Fitting a minibinder to a tail assembly chaperone

The surface this binder covers on its target, a tail assembly chaperone, is mostly helical, with leucines, valines and alanines lying among charged and polar side chains. The binder has 66 residues and three helices. Every structure here is a model, and every effect on binding is computed rather than measured.

Target sequence: MLSSETNTLAEALDSLDAQIESLEELLVEYDDDTEEAQAVRDQQNRLEYLKRGVEWQADEWGGEAAVEVGALTAGEEAMMHREIPDDAGQKERRLWYVAAATEAAPYVADGLSETFANVADLHPAFVEWVEARSNALGVAGNRSSTSSTVSEPSETSTPTPDSTT

Starting binder: NDYYDDYEEELEEALQQVQNLLDSENPDLDDVEAAIEDVEERFEGFAADDPDYKNMKPFIRAIRKR

Computed backbone of the complex, before any changes:
């Protein structure tokens, strides 16, 4: 099921810039007073907010710093939910989610609670950027085939279980 | 009352799912539409007036037209 992606902060900024530019090109096609133009501008503003968060952390860690995120497994999700206080709001749950979903980054520590404490000190827009990347991986079905140990005569499913190497 | 509190929290989570997909680098429009349909099926009436929901449909129309 699971895949991960790794981006340097410089790569993330380039990607965000490309997304914003793509939306600027789209705006040319709409009058300013249309619902579509307003929605496109709102998404551009959202992406600029995420960009400021990534810039902030790049100033702290350098553009070569990397963040590896993955979609949560069922076990990771269950372990995360054990740690989240019952009265936690959406913003706190986001911090726990990001802590659980990050495989490698400057803020990753030896345990979930320690990583959560580090995430809580980060720029909020950067945290939202990480959340979006991890969540999209889970929804997109970014899984590789893992049926490589089939001994049944009626099925030929021996694909490479990991295509990233 | 408790029923309505849970409903609002679930709506917020479902809309956040759509927003996360829209924030991703190359959103798969089929996934985005499926997530929106889930909001519409589960939260009919409440979602229609939500400002975040109201922006999502015109945005998707715009990027599909490209």
């Amino acid at each position: 099921m699971l895949s991960s992606e790794t981006n340097t902060l410089a790569e993330a900024l380039d990607s965000l810039d490309a997304q914003i530019e793509s939306l600027e090109e789209l705006l040319v096609e709409y009058d300013d007073d249309t619902e579509e133009a307003q929605a496109v501008r709102d998404q551009q503003n959202r992406l600029e907010y995420l960009k400021r968060g990534v810039e902030w952390q790049a100033d702290e860690w350098g553009g070569e710093a990397a963040v590896e995120v993955g979609a949560l497994t069922a076990g990771e999700e269950a372990m995360m939910h054990r740690e989240i206080p019952d009265d936690a709001g959406q913003k706190e749950r986001r911090l726990w989610y990001v802590a659980a979903a990050t495989e490698a980054a400057p803020y990753v520590a030896d345990g979930l609670s320690e990583t959560f404490a580090n995430v809580a000190d980060l720029h909020p827009a950067f945290v939202e950027w990480v959340e979006a990347r991890s969540n999209a991986l889970g929804v997109a079905g970014n899984r590789s085939s893992t049926s490589s140990t089939v001994s049944e005569p009626s099925e030929t499913s021996t694909p490479t279980p990991d295509s990233t190497t | 009352n408790d029923y309505y509190d849970d409903y609002e929290e679930e709506l917020e989570e479902a809309l956040q799912q759509v927003q996360n997909l829209l924030d991703s680098e190359n959103p798969d429009l089929d996934d985005v539409e499926a997530a929106i349909e889930d909001v519409e099926e589960r939260f009919e009436g409440f979602a229609a007036d939500d400002p975040d929901y109201k922006n999502m449909k015109p945005f998707i129309r715009a990027i599909r037209k490209r």

Each round mutates the best design so far, the incumbent, and is compared with it.

Round 1. Do Q16N, A35I, A62V and R66Q make this a weaker binder? Prediction: no, a stronger one.

On helix 3, Val62 keeps alanine's contacts with target Tyr30 and Glu36 and also reaches Val40, plausibly filling spare room. Asn16 trades a hydrogen bond to target Arg94 for one to Glu131, and Ile35 grazes target Val139. Terminal Gln66 stays against target Leu26 but gives up arginine's hydrogen bonds to Ser22. No single mutation can take the credit, and all four carry forward.

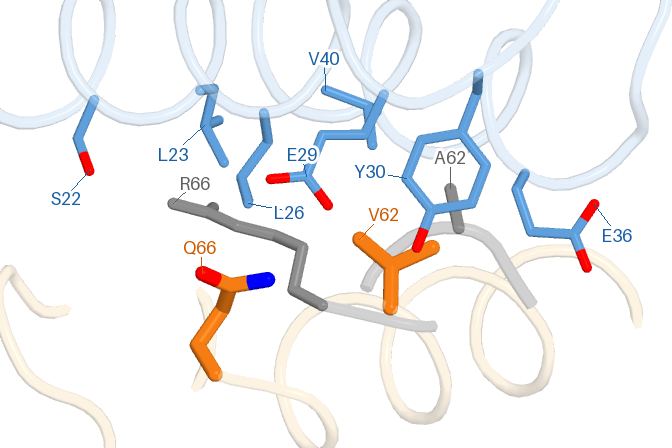
A62V and R66Q near target Leu26, Tyr30, Glu36 and Val40, with old side chains gray, new ones orange and target residues blue. Each close-up shows one of several predicted models, with close polar atoms joined by dashes; the discussion ignores those that don't recur across predictions.

Round 2. Might the Y7Q, E10H, L21F, D30G variant bind more poorly? Prediction: yes, far more poorly.

The variant finds no reliable placement on the target. Of the replaced residues, only Leu21 on helix 1 had steady contacts, with target Ala136 and Val139. Phenylalanine may be too bulky there, though glycine could also loosen helix 2.

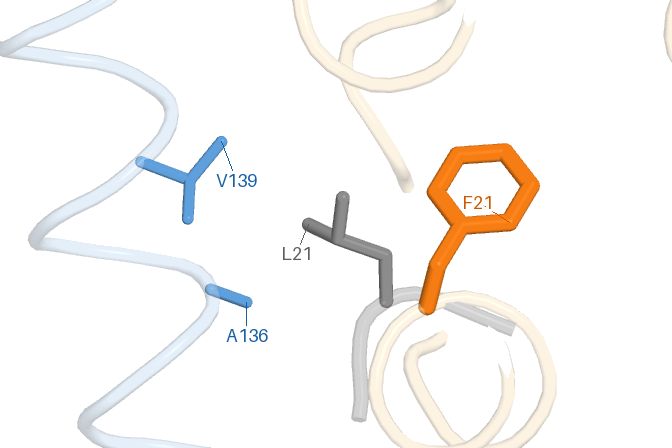
L21F laid onto the earlier pose, beside target Ala136 and Val139.

Round 3. Compared with the incumbent, does the N20S, D31A version have improved binding? Prediction: yes, it improves.

Asn20 lay against target Glu131, Ala132 and Asn135. The smaller serine leaves Glu131, keeps the other two and hydrogen-bonds to Asn135. On helix 2, Ala31 only brushes target Val139, where aspartate had pressed a charge against a nonpolar side chain. Either change could help, and both are kept.

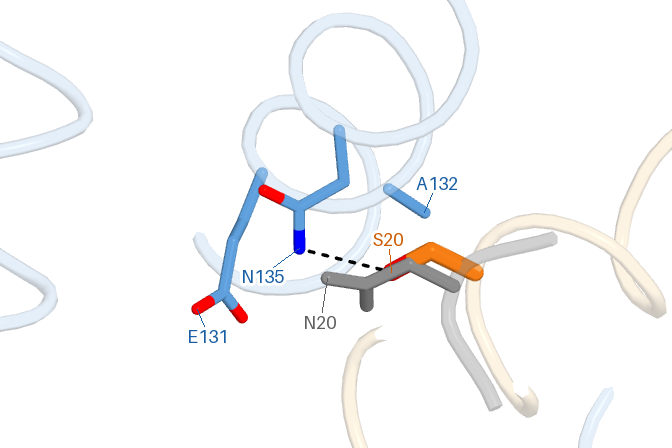
N20S beside target Glu131, Ala132 and Asn135.

Round 4. Do S20Y, E25R and V62Y weaken the binder? Prediction: yes, greatly.

No trustworthy complex emerges. Tyrosines replace two compact interface residues and may not fit. In the loop after helix 1, arginine reverses the charge of Glu25, which hydrogen-bonded to target Ser15 and rested on target Gln19.

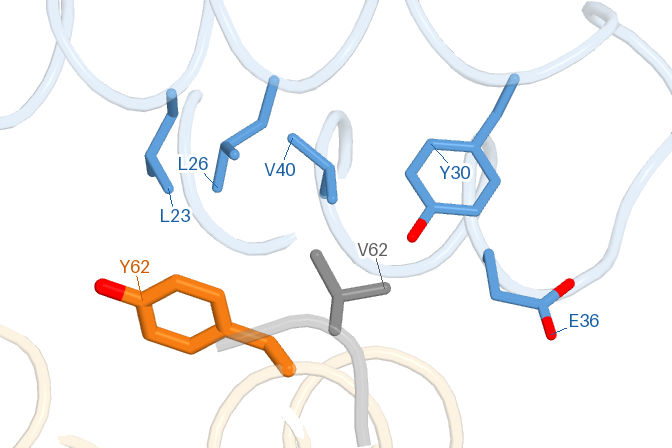
V62Y laid onto the earlier pose, among target Leu26, Tyr30, Glu36 and Val40.

Round 5. Might D23E, E25Q, R61Y and V62I give poorer binding? Prediction: yes, much poorer.

The variant's position is uncertain, so only the old contacts guide us. Binder Asp23 formed a salt bridge with target Arg46, hydrogen-bonded to Gln43 and touched Leu50; glutamate keeps the charge but changes its reach. Tyrosine cannot replace Arg61's salt bridges to target Glu35 and Glu36. The milder changes at binder positions 25 and 62 may contribute too.

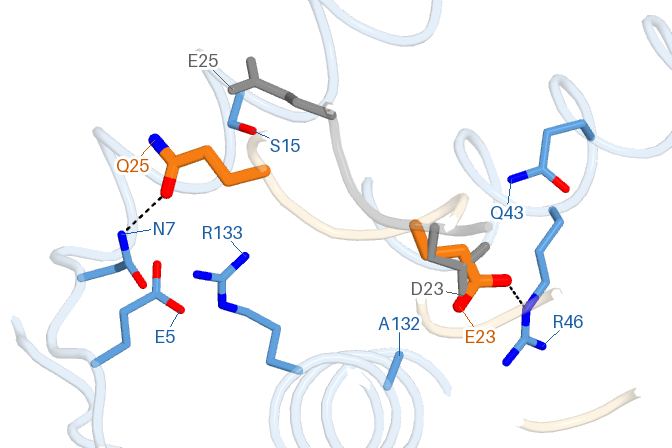
D23E and E25Q with target Ser15, Gln43, Arg46 and Arg133.

Round 6. Is binding improved in the E12S, Q17L, Q19D, E25A version? Prediction: no, it declines sharply.

Binder Gln19 hydrogen-bonded to target Gln43 and leaned on Arg46, while the shorter aspartate holds neither. Ala25 cannot make the hydrogen bond to target Ser15, and Ser12 loses a faint contact with target Gln90. Leu17 gains packing on target Val139, apparently too little to offset the lost polar contacts.

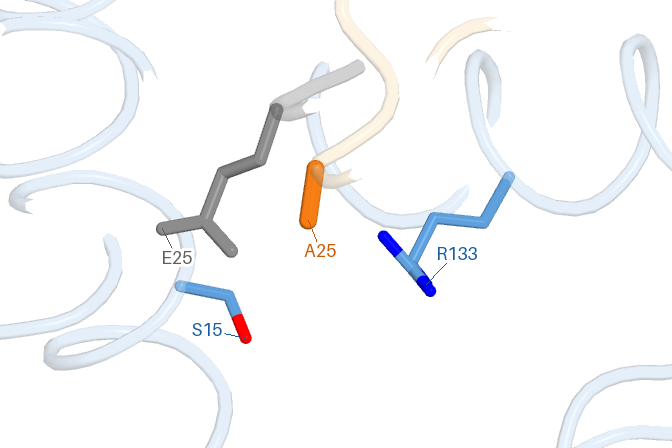
E25A beside target Ser15 and Arg133, with the old binder laid onto the new pose.

Round 7. Do D23M, R61H and K65W make a weaker binder? Prediction: yes, a far weaker one.

The model cannot place this variant with confidence. Methionine removes the charge that paired with target Arg46, and histidine, short and mostly neutral, is a poor substitute for arginine beside target Glu35 and Glu36. Losing both pairings is a likely cause, although tryptophan also adds bulk where Lys65 skimmed target Tyr30.

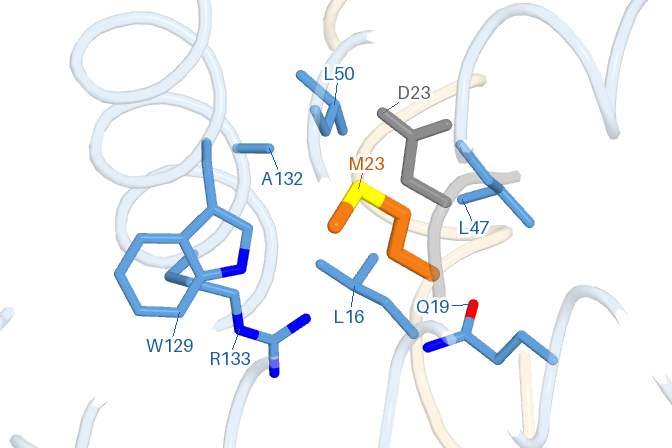
D23M with target Gln19, Leu47, Leu50 and Arg133.

Round 8. Might the Q19Y, D23T variant bind less well? Prediction: yes, poorer binding is expected.

Binder Tyr19 still lies on target Arg46, and Thr23 finds a backbone hydrogen bond with target Arg133. However, both side-chain hydrogen bonds to target Gln43 disappear, along with the salt bridge to Arg46. This patch seems to want precisely placed polar partners.

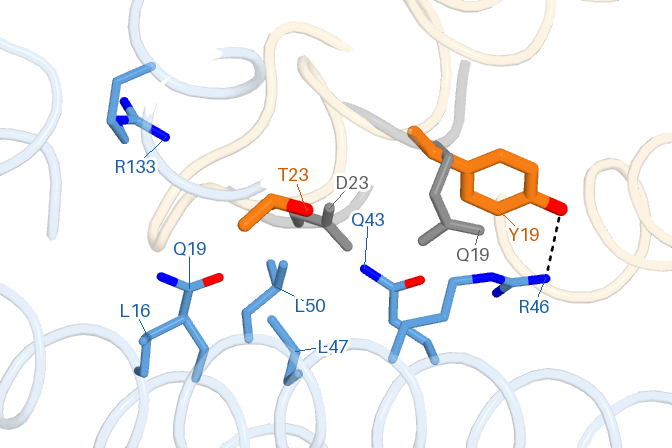
D23T and Q19Y near target Gln43, Arg46, Leu50 and Arg133.

Round 9. Do S24Y, E25L, P58Q and V62R improve on the incumbent? Prediction: no, binding falls steeply.

No dependable pose is found. Tyrosine enlarges a lightly touching loop residue, and leucine cannot hydrogen-bond to target Ser15. On helix 3, long polar side chains replace Pro58, which sat on target Glu35 and Ala39, and the compact Val62. Any of these might disturb the fit.

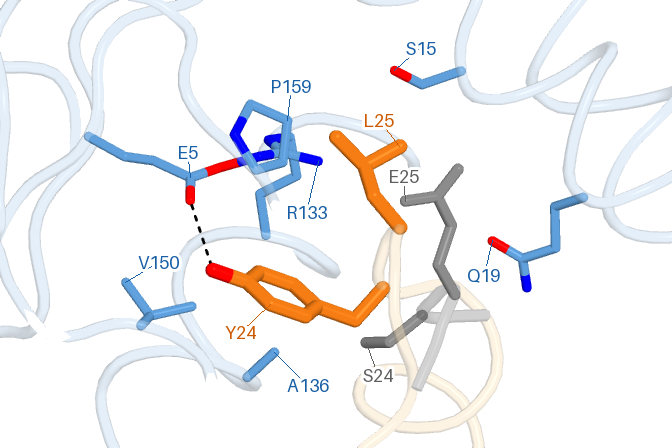
S24Y and E25L near target Ser15, Gln19, Arg133 and Ala136.

Round 10. Do E13L, S20L and L21I weaken binding? Prediction: yes, they do.

The binder shifts, and Leu13 settles against target Gln90 and Val150. Leu20 touches target Glu131 and Ala132 but lacks serine's hydrogen bond to Asn135. Ile21, branched nearer the backbone than leucine, leaves target Ala136 and Val139 and only skims Asn135. Those losses seem to outweigh the new packing.

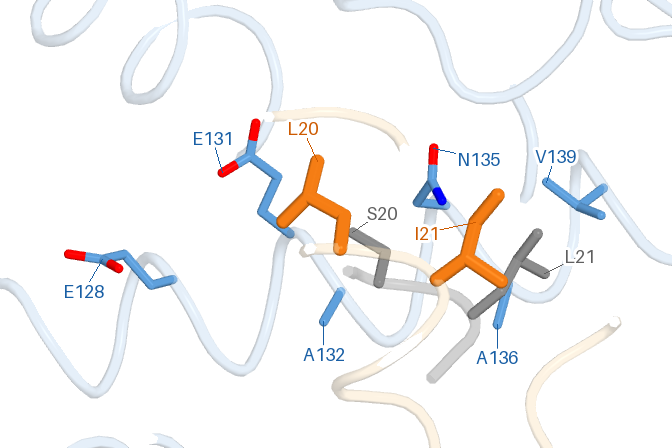
S20L and L21I beside target Glu131, Ala132, Asn135, Ala136 and Val139.

Round 11. Might the L22Y, P58R, Q66R variant bind more poorly? Prediction: yes, by a wide margin.

Locally, the changes look attractive. Leu22 hydrogen-bonded to target Gln43 through its backbone; Tyr22 also bonds to Gln43 and adds packing on target Gln19, Leu23 and Leu47. Arg58 forms a salt bridge with target Glu35, and Arg66 stays on target Leu26. But the binder moves, its Gln19 and Ser20 lose their hydrogen bonds, and its Glu13 approaches the like-charged target Glu131. The local gains may come at the expense of the overall fit.

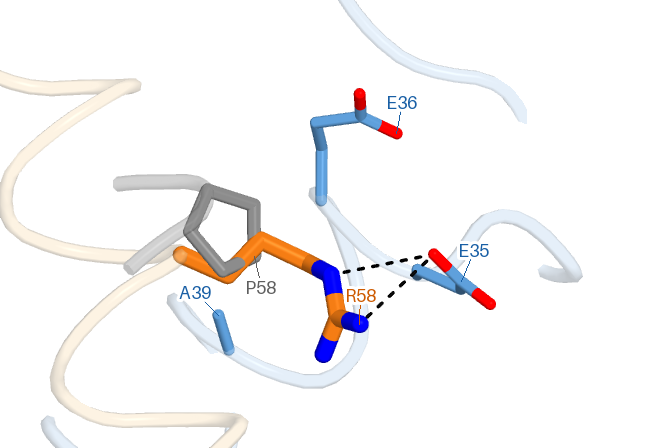
P58R beside target Glu35, Glu36 and Ala39, with the old binder laid onto the new pose.

Round 12. Does the L22I, E25H, V62D, Q66W version bind better than the incumbent? Prediction: no, far worse.

The arrangement of the complex is left unresolved. In the earlier pose, Asp62 would put a negative charge beside target Glu36 and the nonpolar Val40, a probable mismatch. Glu25 is replaced as well, and the changes at binder positions 22 and 66 cannot be judged separately.

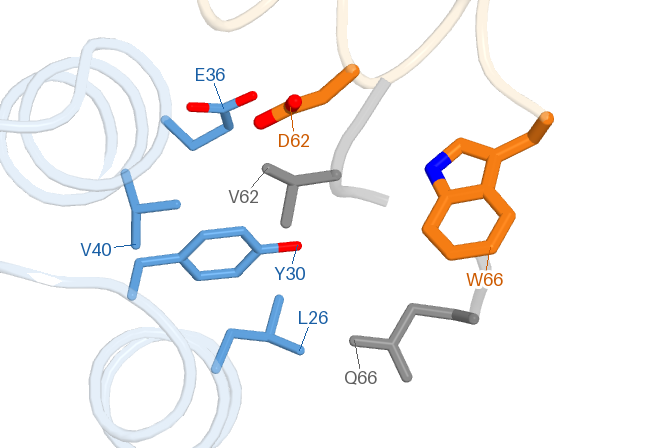
V62D and Q66W laid onto the earlier pose, near target Leu26, Tyr30, Glu36 and Val40.

Round 13. Do Q17I, S24Q and K65R make this a weaker binder? Prediction: no, a stronger one.

Ser24 made only glancing contacts from the loop. With the pose shifted, the longer Gln24 hydrogen-bonds to target Arg133 and the backbone of Ala132, and rests on Ala136. Arg65 turns lysine's light touch on target Tyr30 into a hydrogen bond, while Ile17 brushes target Asn135 and Val139. Extra reach with polar tips plausibly helps, and all three join the incumbent.

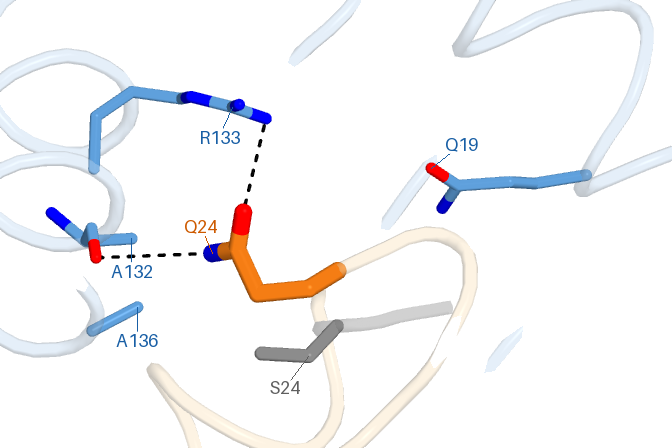
S24Q among target Gln19, Ala132, Arg133 and Ala136.

Round 14. Might R42Y, F59M and R65N lead to poorer binding? Prediction: yes, binding weakens.

Phe59 on helix 3 covered target Leu23, Ala39, Val40 and Gln43. As the binder shifts, methionine keeps all but Leu23. Asn65 loses the hydrogen bond to target Tyr30, and binder position 42 has no lasting contact before or after. The two losses offer a tentative explanation.

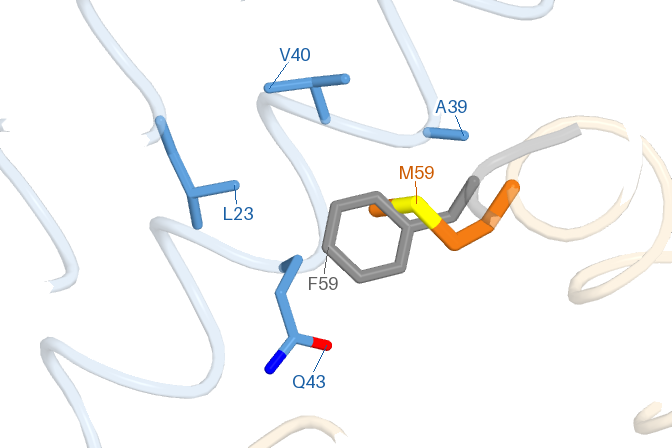
F59M against target Leu23, Ala39, Val40 and Gln43.

Round 15. Is binding improved by Y3R, D6Y, E10D and D38Y? Prediction: no, it is about on a par.

Asp6 and Glu10 only grazed target Thr158 and Ser154, and none of the four new side chains holds a steady contact. The pose moves, but these positions appear peripheral. The incumbent stays.

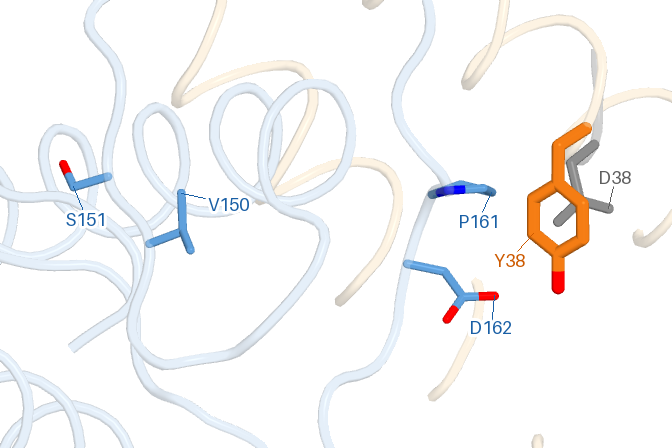
D38Y with target Val150, Ser151, Pro161 and Asp162.

Round 16. Do L22F, D38E, F59L and R65A weaken the binder? Prediction: no, binding is about unchanged.

Phe22 keeps the backbone hydrogen bond to target Gln43, and Glu38 stays off the interface. Leu59 loses target Leu23 and Ala65 loses the bond to target Tyr30, much as in round 14. Here the shifted pose gives Glu25 a salt bridge to target Arg133, which may compensate, but the contacts do not settle why the rounds differ. The incumbent is retained.

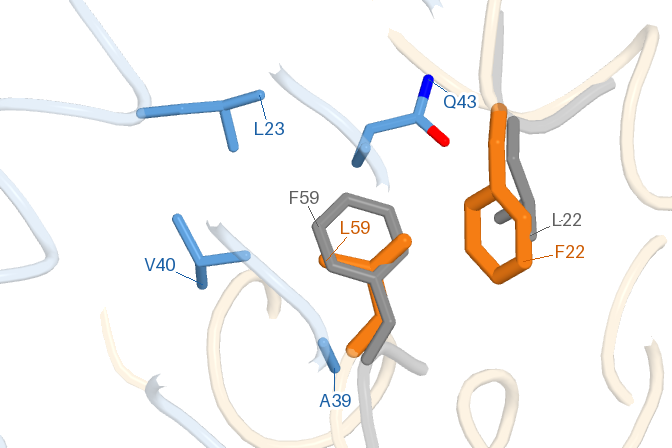
F59L and L22F near target Leu23, Ala39, Val40 and Gln43.

The best design overall comes from round 13 and carries Q16N, Q17I, N20S, S24Q, D31A, A35I, A62V, K65R and R66Q. It has a confidently modelled interface and is predicted to bind far better than the start.

Final binder: NDYYDDYEEELEEALNIVQSLLDQENPDLDAVEAIIEDVEERFEGFAADDPDYKNMKPFIRVIRRQ

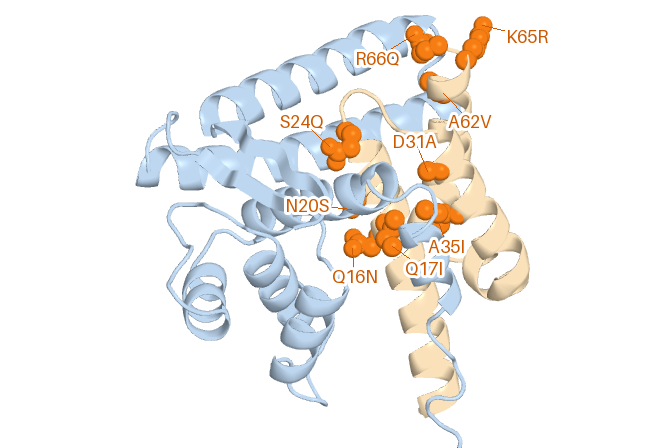
The final complex, with the target pale blue, the binder pale orange and side chains that differ from the start as orange spheres.

So what does this target want? Since mutations always came in groups, each preference is an inference. On the binder's first helix and loop, the predictions favor Gln19 and Asp23 facing target Gln43 and Arg46, a small hydrogen-bonding residue at 20 beside target Asn135, and leucine at 21 over target Ala136 and Val139. They favor Gln24 reaching target Ala132 and Arg133, and Glu25 bonding to target Ser15.

On helix 3, they favor Pro58 and a nonpolar residue at 59 near target Ala39, positive Arg61 beside target Glu35 and Glu36, and compact Val62 against target Tyr30 and Val40. Arg65 adds a hydrogen bond but seems dispensable in some combinations, and leucine can stand in for Phe59 in at least one.

The predictions argue against bulk at binder positions 20, 21 and 62, charge at 62, and replacing Asp23, Glu25 or Arg61. Above all, they discourage extra contacts that cost the existing hydrogen bonds and salt bridges.